Minibinder variants against a Cajanus cajan ribonuclease H family protein

The target is the ribonuclease H protein At1g65750 family from Cajanus cajan, possibly a single domain of it.

Target sequence: MNSTKSIINSNNLFDAGDQSEGTLITRNWVCPPSGLIKLNGDGAVSYSGTSSCGGLIRDPDGRCILAFSRQLDRCSVIKAELWAITQGLRLIHLKKLGTHILIESDSLEAITLLRNGCPRQNECFDLVQEISELAASCETVSYLHIGREANLVADLLAKQCNIGEENLIIYNSPPSFIIRALAADLTAGF

Starting binder sequence: MESKNTITITIKNEEDFEKLKKFIKMLLEEPDFNGDDPKLEELLTILLEAAWEYRRRKRRKKR

Modelled complex:
């Protein structure tokens, strides 16, 4: 069952050690520890069947370093989810944003494939293989399954439809439509 | 055209930073604010930049 080596460092448990002071607290997005960057990704398939993904990379201060939205050829929800992670890691590698990376997704299936591997016959094999290769060039990569409420910024980015003629939009500063969600993440647990 | 209307807020200490976070949270919880209000989003952008810059400066000052 739990056979992967992509383990969450239990000394840095993102939501267990700090929030246990007397109340059950709903999970919020948490800044990565010092020295790490955090990639949040999400995929979307519209009612009409169009597919897209999006995500962002944030530093220990909660600052958005980079965000992206990508239009996809029609694909399954799980492939769209994995595309978000693939695109995020490509950007981290291309722009040399860091080598200690926490990857978060609200798709348990995506996280399971990344931790345990993907059978060659599975439709996601090529994406998981690319993610594995990109992760291997990093010093540390961890995969965390999170609740949807902690992934709201990525959800907004994934649902950007009609991004023009280009399939990929890269935001070097946060676009206005994610500002409220970024603020909510920064002030959560306050 | 170069914009000269950039507003920058500088947070100087931890007490003011905590007040800033509280203010941001109050703005987000305002019951009649429209999520699509461009002026609110602009204000939040300025406040977020101030918060991020303060945290960045605090980290860089470690010895």
């Amino acid at each position: 069952m739990n056979s992967t080596k992509s383990i969450i460092n239990s000394n840095n448990l993102f939501d267990a050690g700090d929030q246990s002071e007397g109340t059950l607290i709903t999970r919020n997005w948490v800044c990565p520890p010092s020295g790490l960057i955090k990639l949040n990704g999400d995929g979307a398939v519209s009612y009409s069947g169009t597919s897209s993904c999006g995500g962002l990379i944030r530093d220990p201060d909660g600052r958005c370093i980079l965000a992206f939205s990508r239009q996809l050829d029609r694909c399954s929800v799980i492939k769209a989810e994995l595309w978000a992670i693939t695109q995020g890691l490509r950007l981290i590698h291309l722009k040399k944003l860091g080598t200690h990376i926490l990857i978060e997704s609200d798709s348990l299936e995506a996280i399971t494939l990344l931790r345990n591997g993907c059978p060659r016959q599975n439709e996601c094999f090529d994406l998981v293989q690319e993610i594995s290769e990109l992760a291997a060039s990093c010093e540390t990569v961890s995969y965390l399954h999170i609740g949807r409420e902690a992934n709201l910024v990525a959800d907004l980015l994934a649902k950007q439809c009609n991004i023009g003629e280009e399939n990929l939009i890269i935001y070097n500063s946060p676009p206005s439509f994610i500002i409220r969600a970024l603020a909510a993440d920064l002030t959560a647990g306050f | 055209m170069e914009s000269k209307n950039t507003i920058t807020i500088t947070i100087k200490n931890e007490e003011d930073f905590e007040k800033l976070k509280k203010f941001i949270k109050m703005l987000l919880e305002e019951p009649d604010f429209n999520g699509d209000d461009p002026k609110l989003e602009e204000l939040l952008t300025i406040l977020l930049e101030a918060a991020w810059e303060y945290r960045r400066r605090k980290r860089r000052k470690k010895r």

All structures and binding changes described here come from computational prediction, and none has been observed experimentally.

The first variant, K22R in the binder's first helix, comes out level with the starting design in the prediction. K22 has no lasting contact with the target, whereas arginine reaches target F190. That extra contact brings no evident benefit, so the starting design remains the baseline.

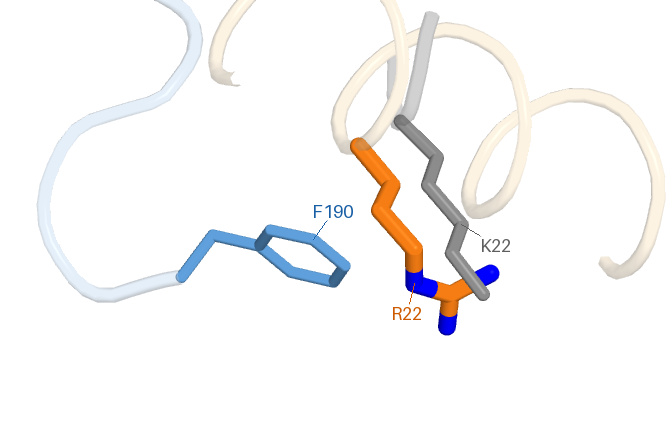
K22R beside target F190, with the old side chain in gray, the new one in orange and the target in blue. Dashes in these pictures mark polar contacts in a single prediction; a bond that most other predictions lack is treated as absent in the text.

L44M, in the second helix, leaves the prediction essentially unchanged. Leucine rests against target I179 and R180, while methionine keeps I179 and trades R180 for A183. One hydrophobic side chain appears to stand in for the other, and L44 stays.

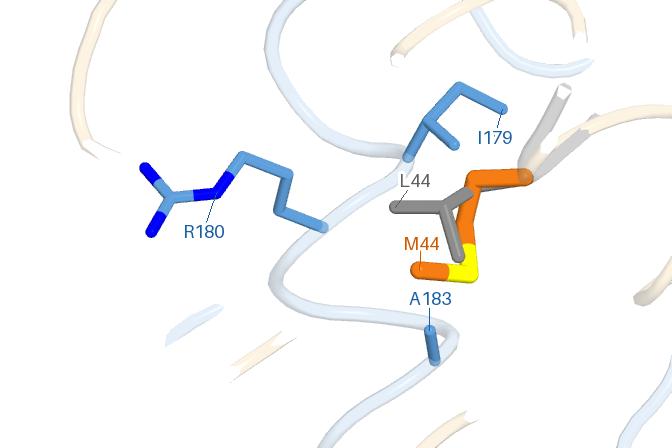
L44M with target I179, R180 and A183.

With E53Y, the design comes out behind in the prediction. E53 only grazes target R63, and tyrosine makes no consistent contact. The binder's E49 also loses its salt bridge to R63, so removing a nearby acid may unsettle the pairing with this arginine. E53 is retained.

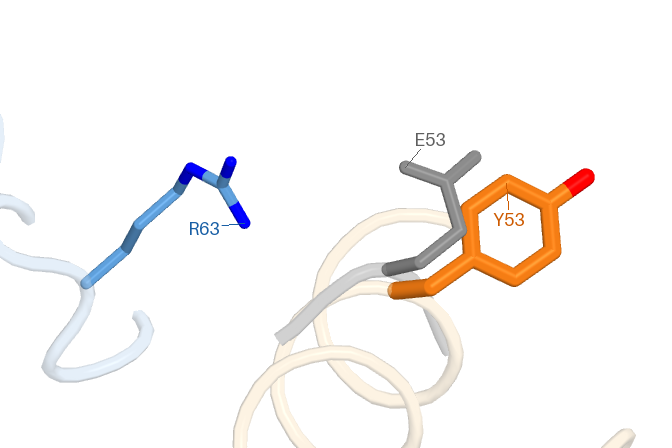
E53Y near target R63.

L44F ties with the baseline in the prediction. Phenylalanine keeps leucine's contacts with target I179 and R180 and adds A183. The site seems to accept several hydrophobic shapes without rewarding extra bulk, and the substitution is not kept.

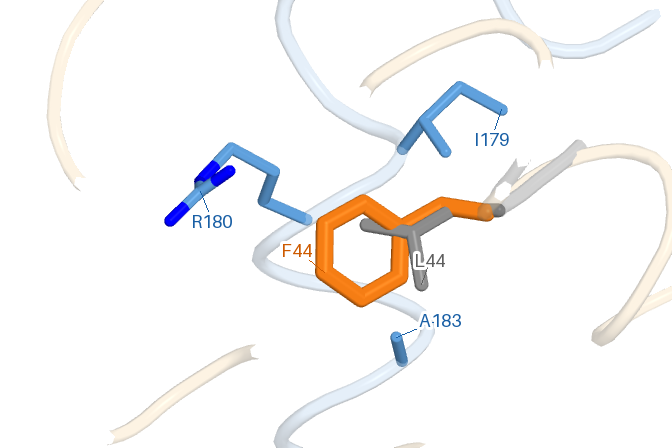
L44F with target I179, R180 and A183.

I24Y comes out far behind in the prediction. Isoleucine in the first helix sits against target T187, but with tyrosine the binder cannot be placed reliably on the target. The large ring may not fit between the helices, though there are no dependable contacts to confirm this. I24 stays.

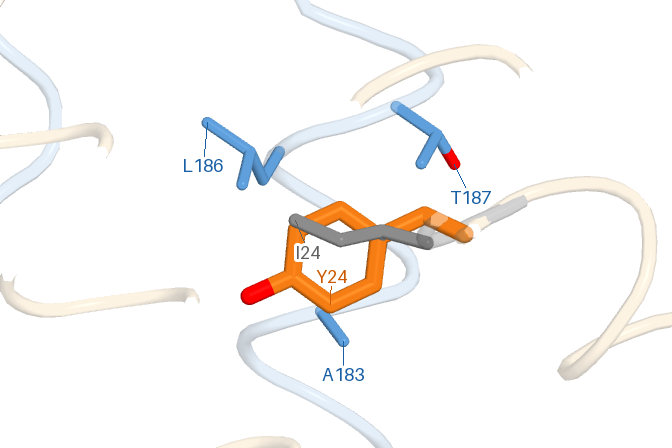
I24Y with target A183, L186 and T187.

K21L comes out ahead in the prediction. Lysine only brushes target T187 and F190, while leucine settles against both and against L186. A nonpolar side chain probably suits this largely hydrophobic patch better than a charged one. This variant becomes the baseline.

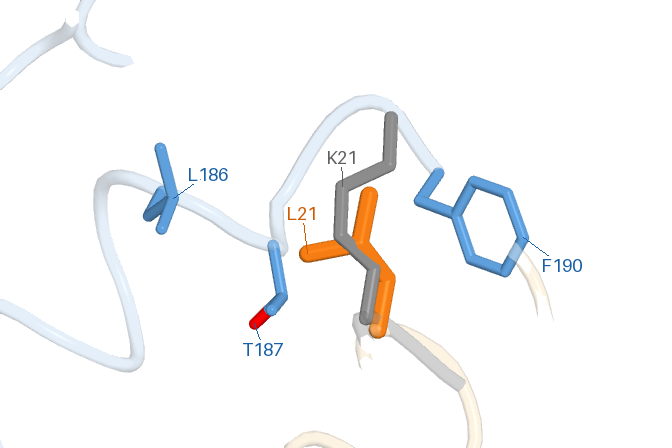
K21L with target L186, T187 and F190.

E18R/W52Y comes out ahead of that new baseline in the prediction. Binder residue 18 touches target F190 as either glutamate or arginine. At position 52, tyrosine keeps tryptophan's packing against target G62 and R63, gives up the hydrogen bond to the G62 backbone and gains L186. The smaller ring may fit better between the target's loop and helix, but the two effects cannot be separated. Both substitutions join K21L in the baseline.

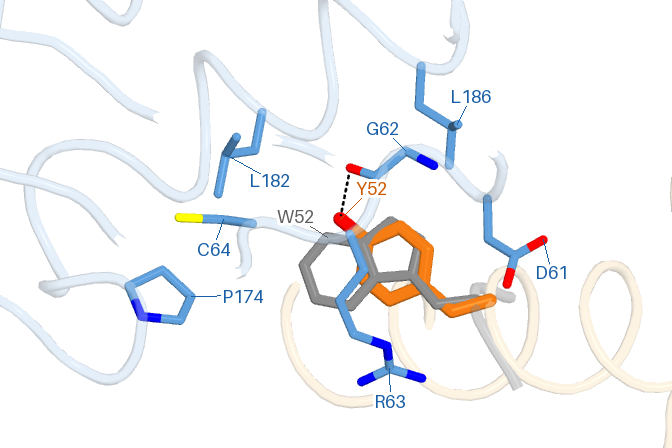
W52Y with target D61, G62, R63, C64, P174, L182 and L186.

For L21V/A51G, the prediction shows no real change. Valine holds target T187 and F190 but loses L186, which binder residue 51 skims as either alanine or glycine. Elsewhere, binder F17, I24 and K25 pick up target F190, A183 and T187 respectively, while binder R55 loses its hydrogen bond to the target's P60 backbone. These shifts may offset one another, and neither substitution is kept.

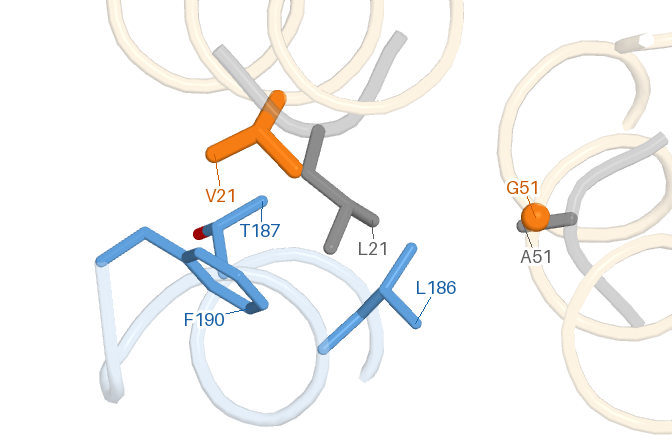
L21V/A51G with target L186, T187 and F190.

The prediction puts I24L/R55Y far behind. Leucine still meets target T187. Tyrosine lies against target D61 but lacks arginine's hydrogen bonds to the P60 and D61 backbone, and binder L48 loses target L186. Losing those bonds to the loop is a plausible cause, although the altered branching at position 24 could also matter. The baseline stands.

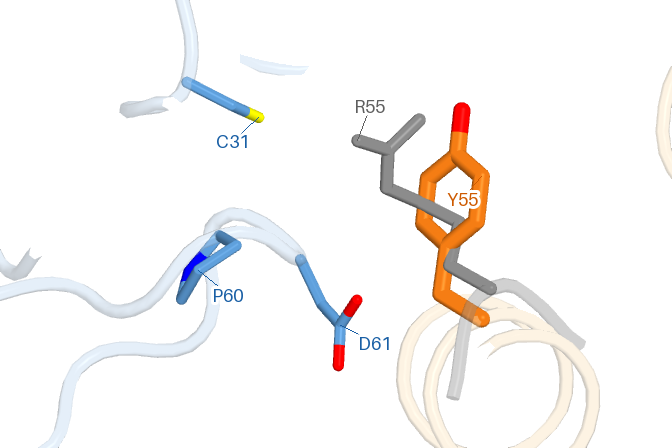
R55Y with target C31, P60 and D61.

R18K/Y52E also comes out far behind in the prediction. Lysine preserves the contact with target F190, but glutamate keeps only target R63, losing G62 and L186. Binder E49 loses its salt bridge to R63, binder R56 comes close to that same positive charge, and binder R55 no longer bonds to target P60. Removing the ring seems the likelier cause, though it is not tested alone. Both substitutions are dropped.

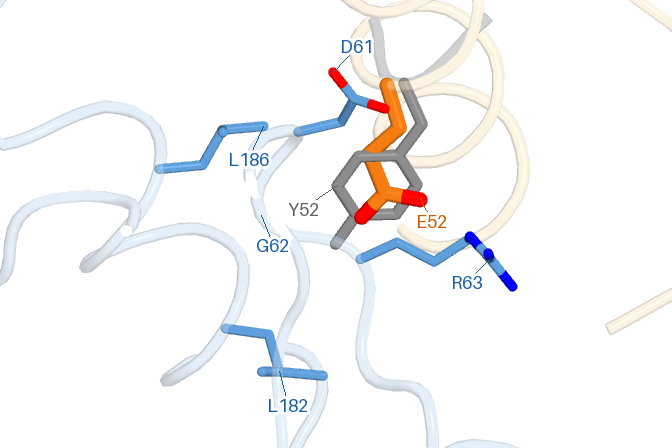
Y52E with target D61, G62, R63, L182 and L186.

I24L/A51E falls a long way behind the baseline in the prediction. Leucine again keeps target T187, while glutamate presses against target L186, which alanine hardly reaches. Binder L21 loses both L186 and T187, and binder F33 loses its backbone hydrogen bond to target R180. A charge beside a hydrophobic patch could be disruptive, but I24L is shared with another poor variant and may contribute. Neither is adopted.

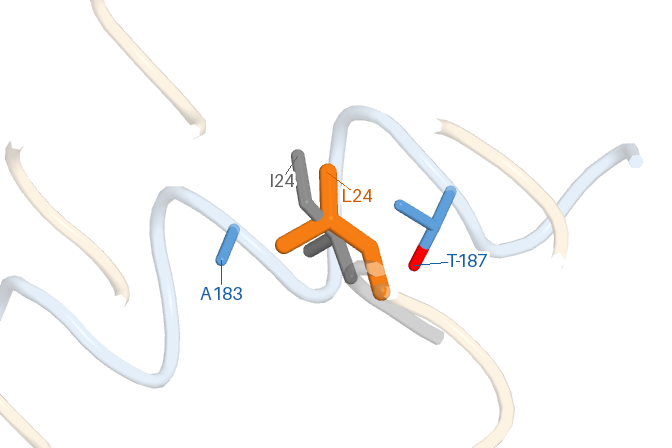
I24L with target A183 and T187.

With L48F, the design comes out well behind in the prediction, by a large margin. Phenylalanine keeps leucine's contacts with target A183 and L186 and adds I179 and L182, while binder A51 now meets L186. However, binder L44 loses target R180 and binder R55 loses its bond to target P60. Each of those losses is tolerated in another variant, so the ring itself may be too bulky for this central site. L48 is retained.

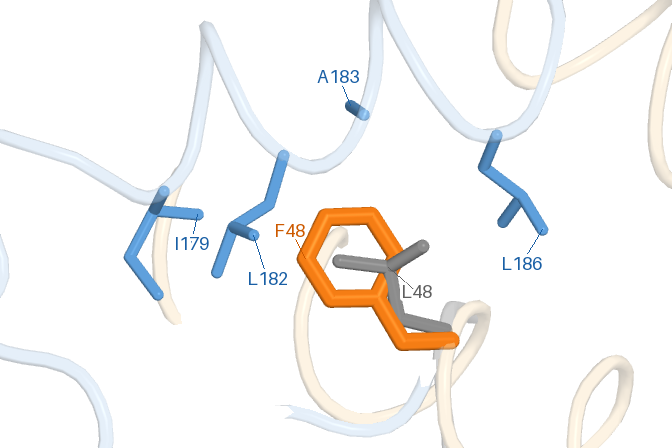
L48F with target I179, L182, A183 and L186.

E2F makes no appreciable difference in the prediction. The position lies in a loop at the binder's N terminus, where neither side chain engages the target consistently. Binder L21 loses target L186 at no apparent cost, and the baseline is unchanged.

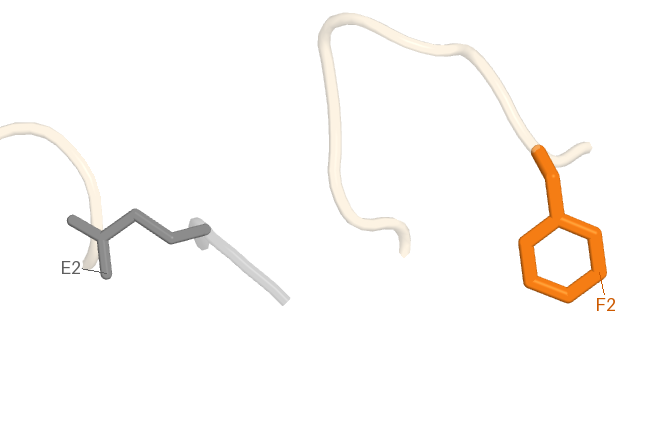
E2F, with the old binder laid onto the new pose and no target residue close enough to draw.

E41M comes out even with the baseline in the prediction. Glutamate touches target S176, whereas methionine lies against I179 and R180, and binder F33 loses its backbone hydrogen bond to R180. The new packing may simply balance what is lost. E41 stays.

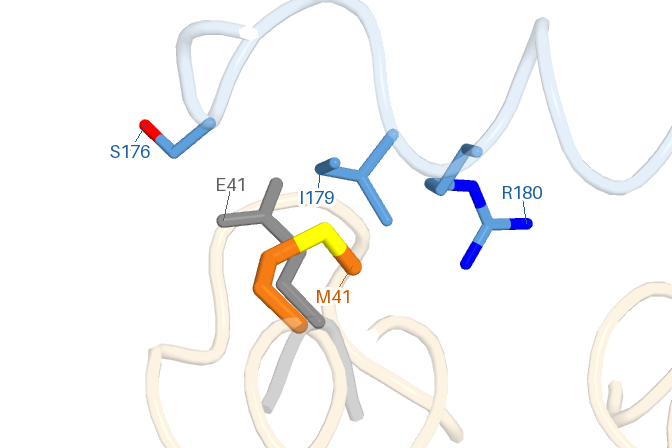
E41M with target S176, I179 and R180.

In the prediction, I24A/K25I ends up far behind. Alanine loses isoleucine's contact with target T187. I25 meets T187 instead, but cannot form lysine's hydrogen bond to the target's F190 backbone. Binder L44 also loses target R180, and binder R55 its hydrogen bond to target D61. Either substitution could be loosening the first helix's hold, and neither is kept.

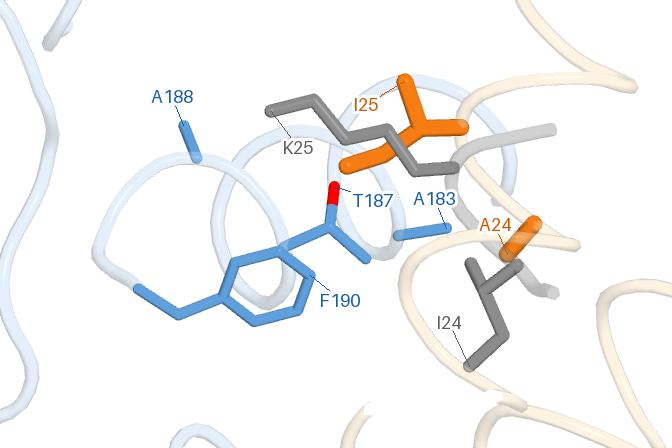
I24A/K25I with target A183, T187, A188 and F190.

The best design overall carries E18R/K21L/W52Y. It comes out ahead of the starting design in the prediction, and its interface is modelled with confidence.

Final binder sequence: MESKNTITITIKNEEDFRKLLKFIKMLLEEPDFNGDDPKLEELLTILLEAAYEYRRRKRRKKR

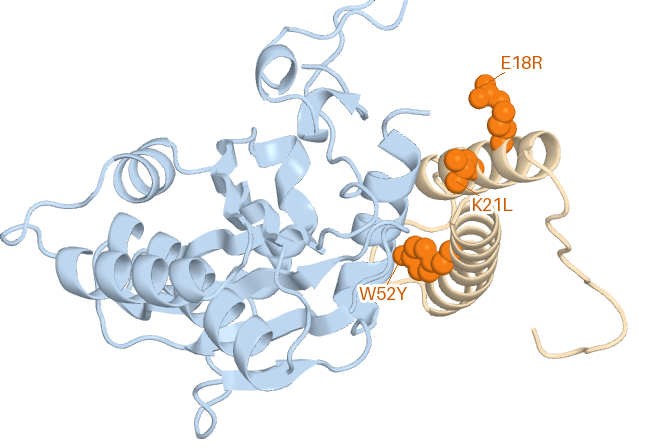
The final complex, with the target in pale blue, the binder in pale orange and the side chains that differ from the start as orange spheres.

The predictions favor a binder that covers the target's C-terminal helix with moderately sized hydrophobic side chains. Binder L21 covers target L186, T187 and F190, and is the only individually demonstrated gain. Binder I24 meets T187, L28 meets R180, A183 and A184, and L48 meets A183 and L186. Isoleucine is the safest choice at 24, since every variant that replaces it falls far behind, although only tyrosine is tested alone. Position 44 is more permissive, accepting leucine, methionine or phenylalanine.

Along the target's loop from P60 to R63, the favored design pairs binder E49 with R63 and binder R59 with D61, while binder R55 hydrogen bonds to the backbone. An aromatic ring at binder position 52 covers target G62 and R63, with tyrosine, introduced alongside R18, also reaching L186. Binder K25 supplies a hydrogen bond to the target's F190 backbone.

The predictions argue against tyrosine at binder positions 24 and 53 and phenylalanine at 48. Less certainly, because the evidence comes from paired substitutions, they disfavor acids at 51 and 52 and the removal of K25 or R55. Simply adding contacts, as at 22 or 44, brings no predicted gain.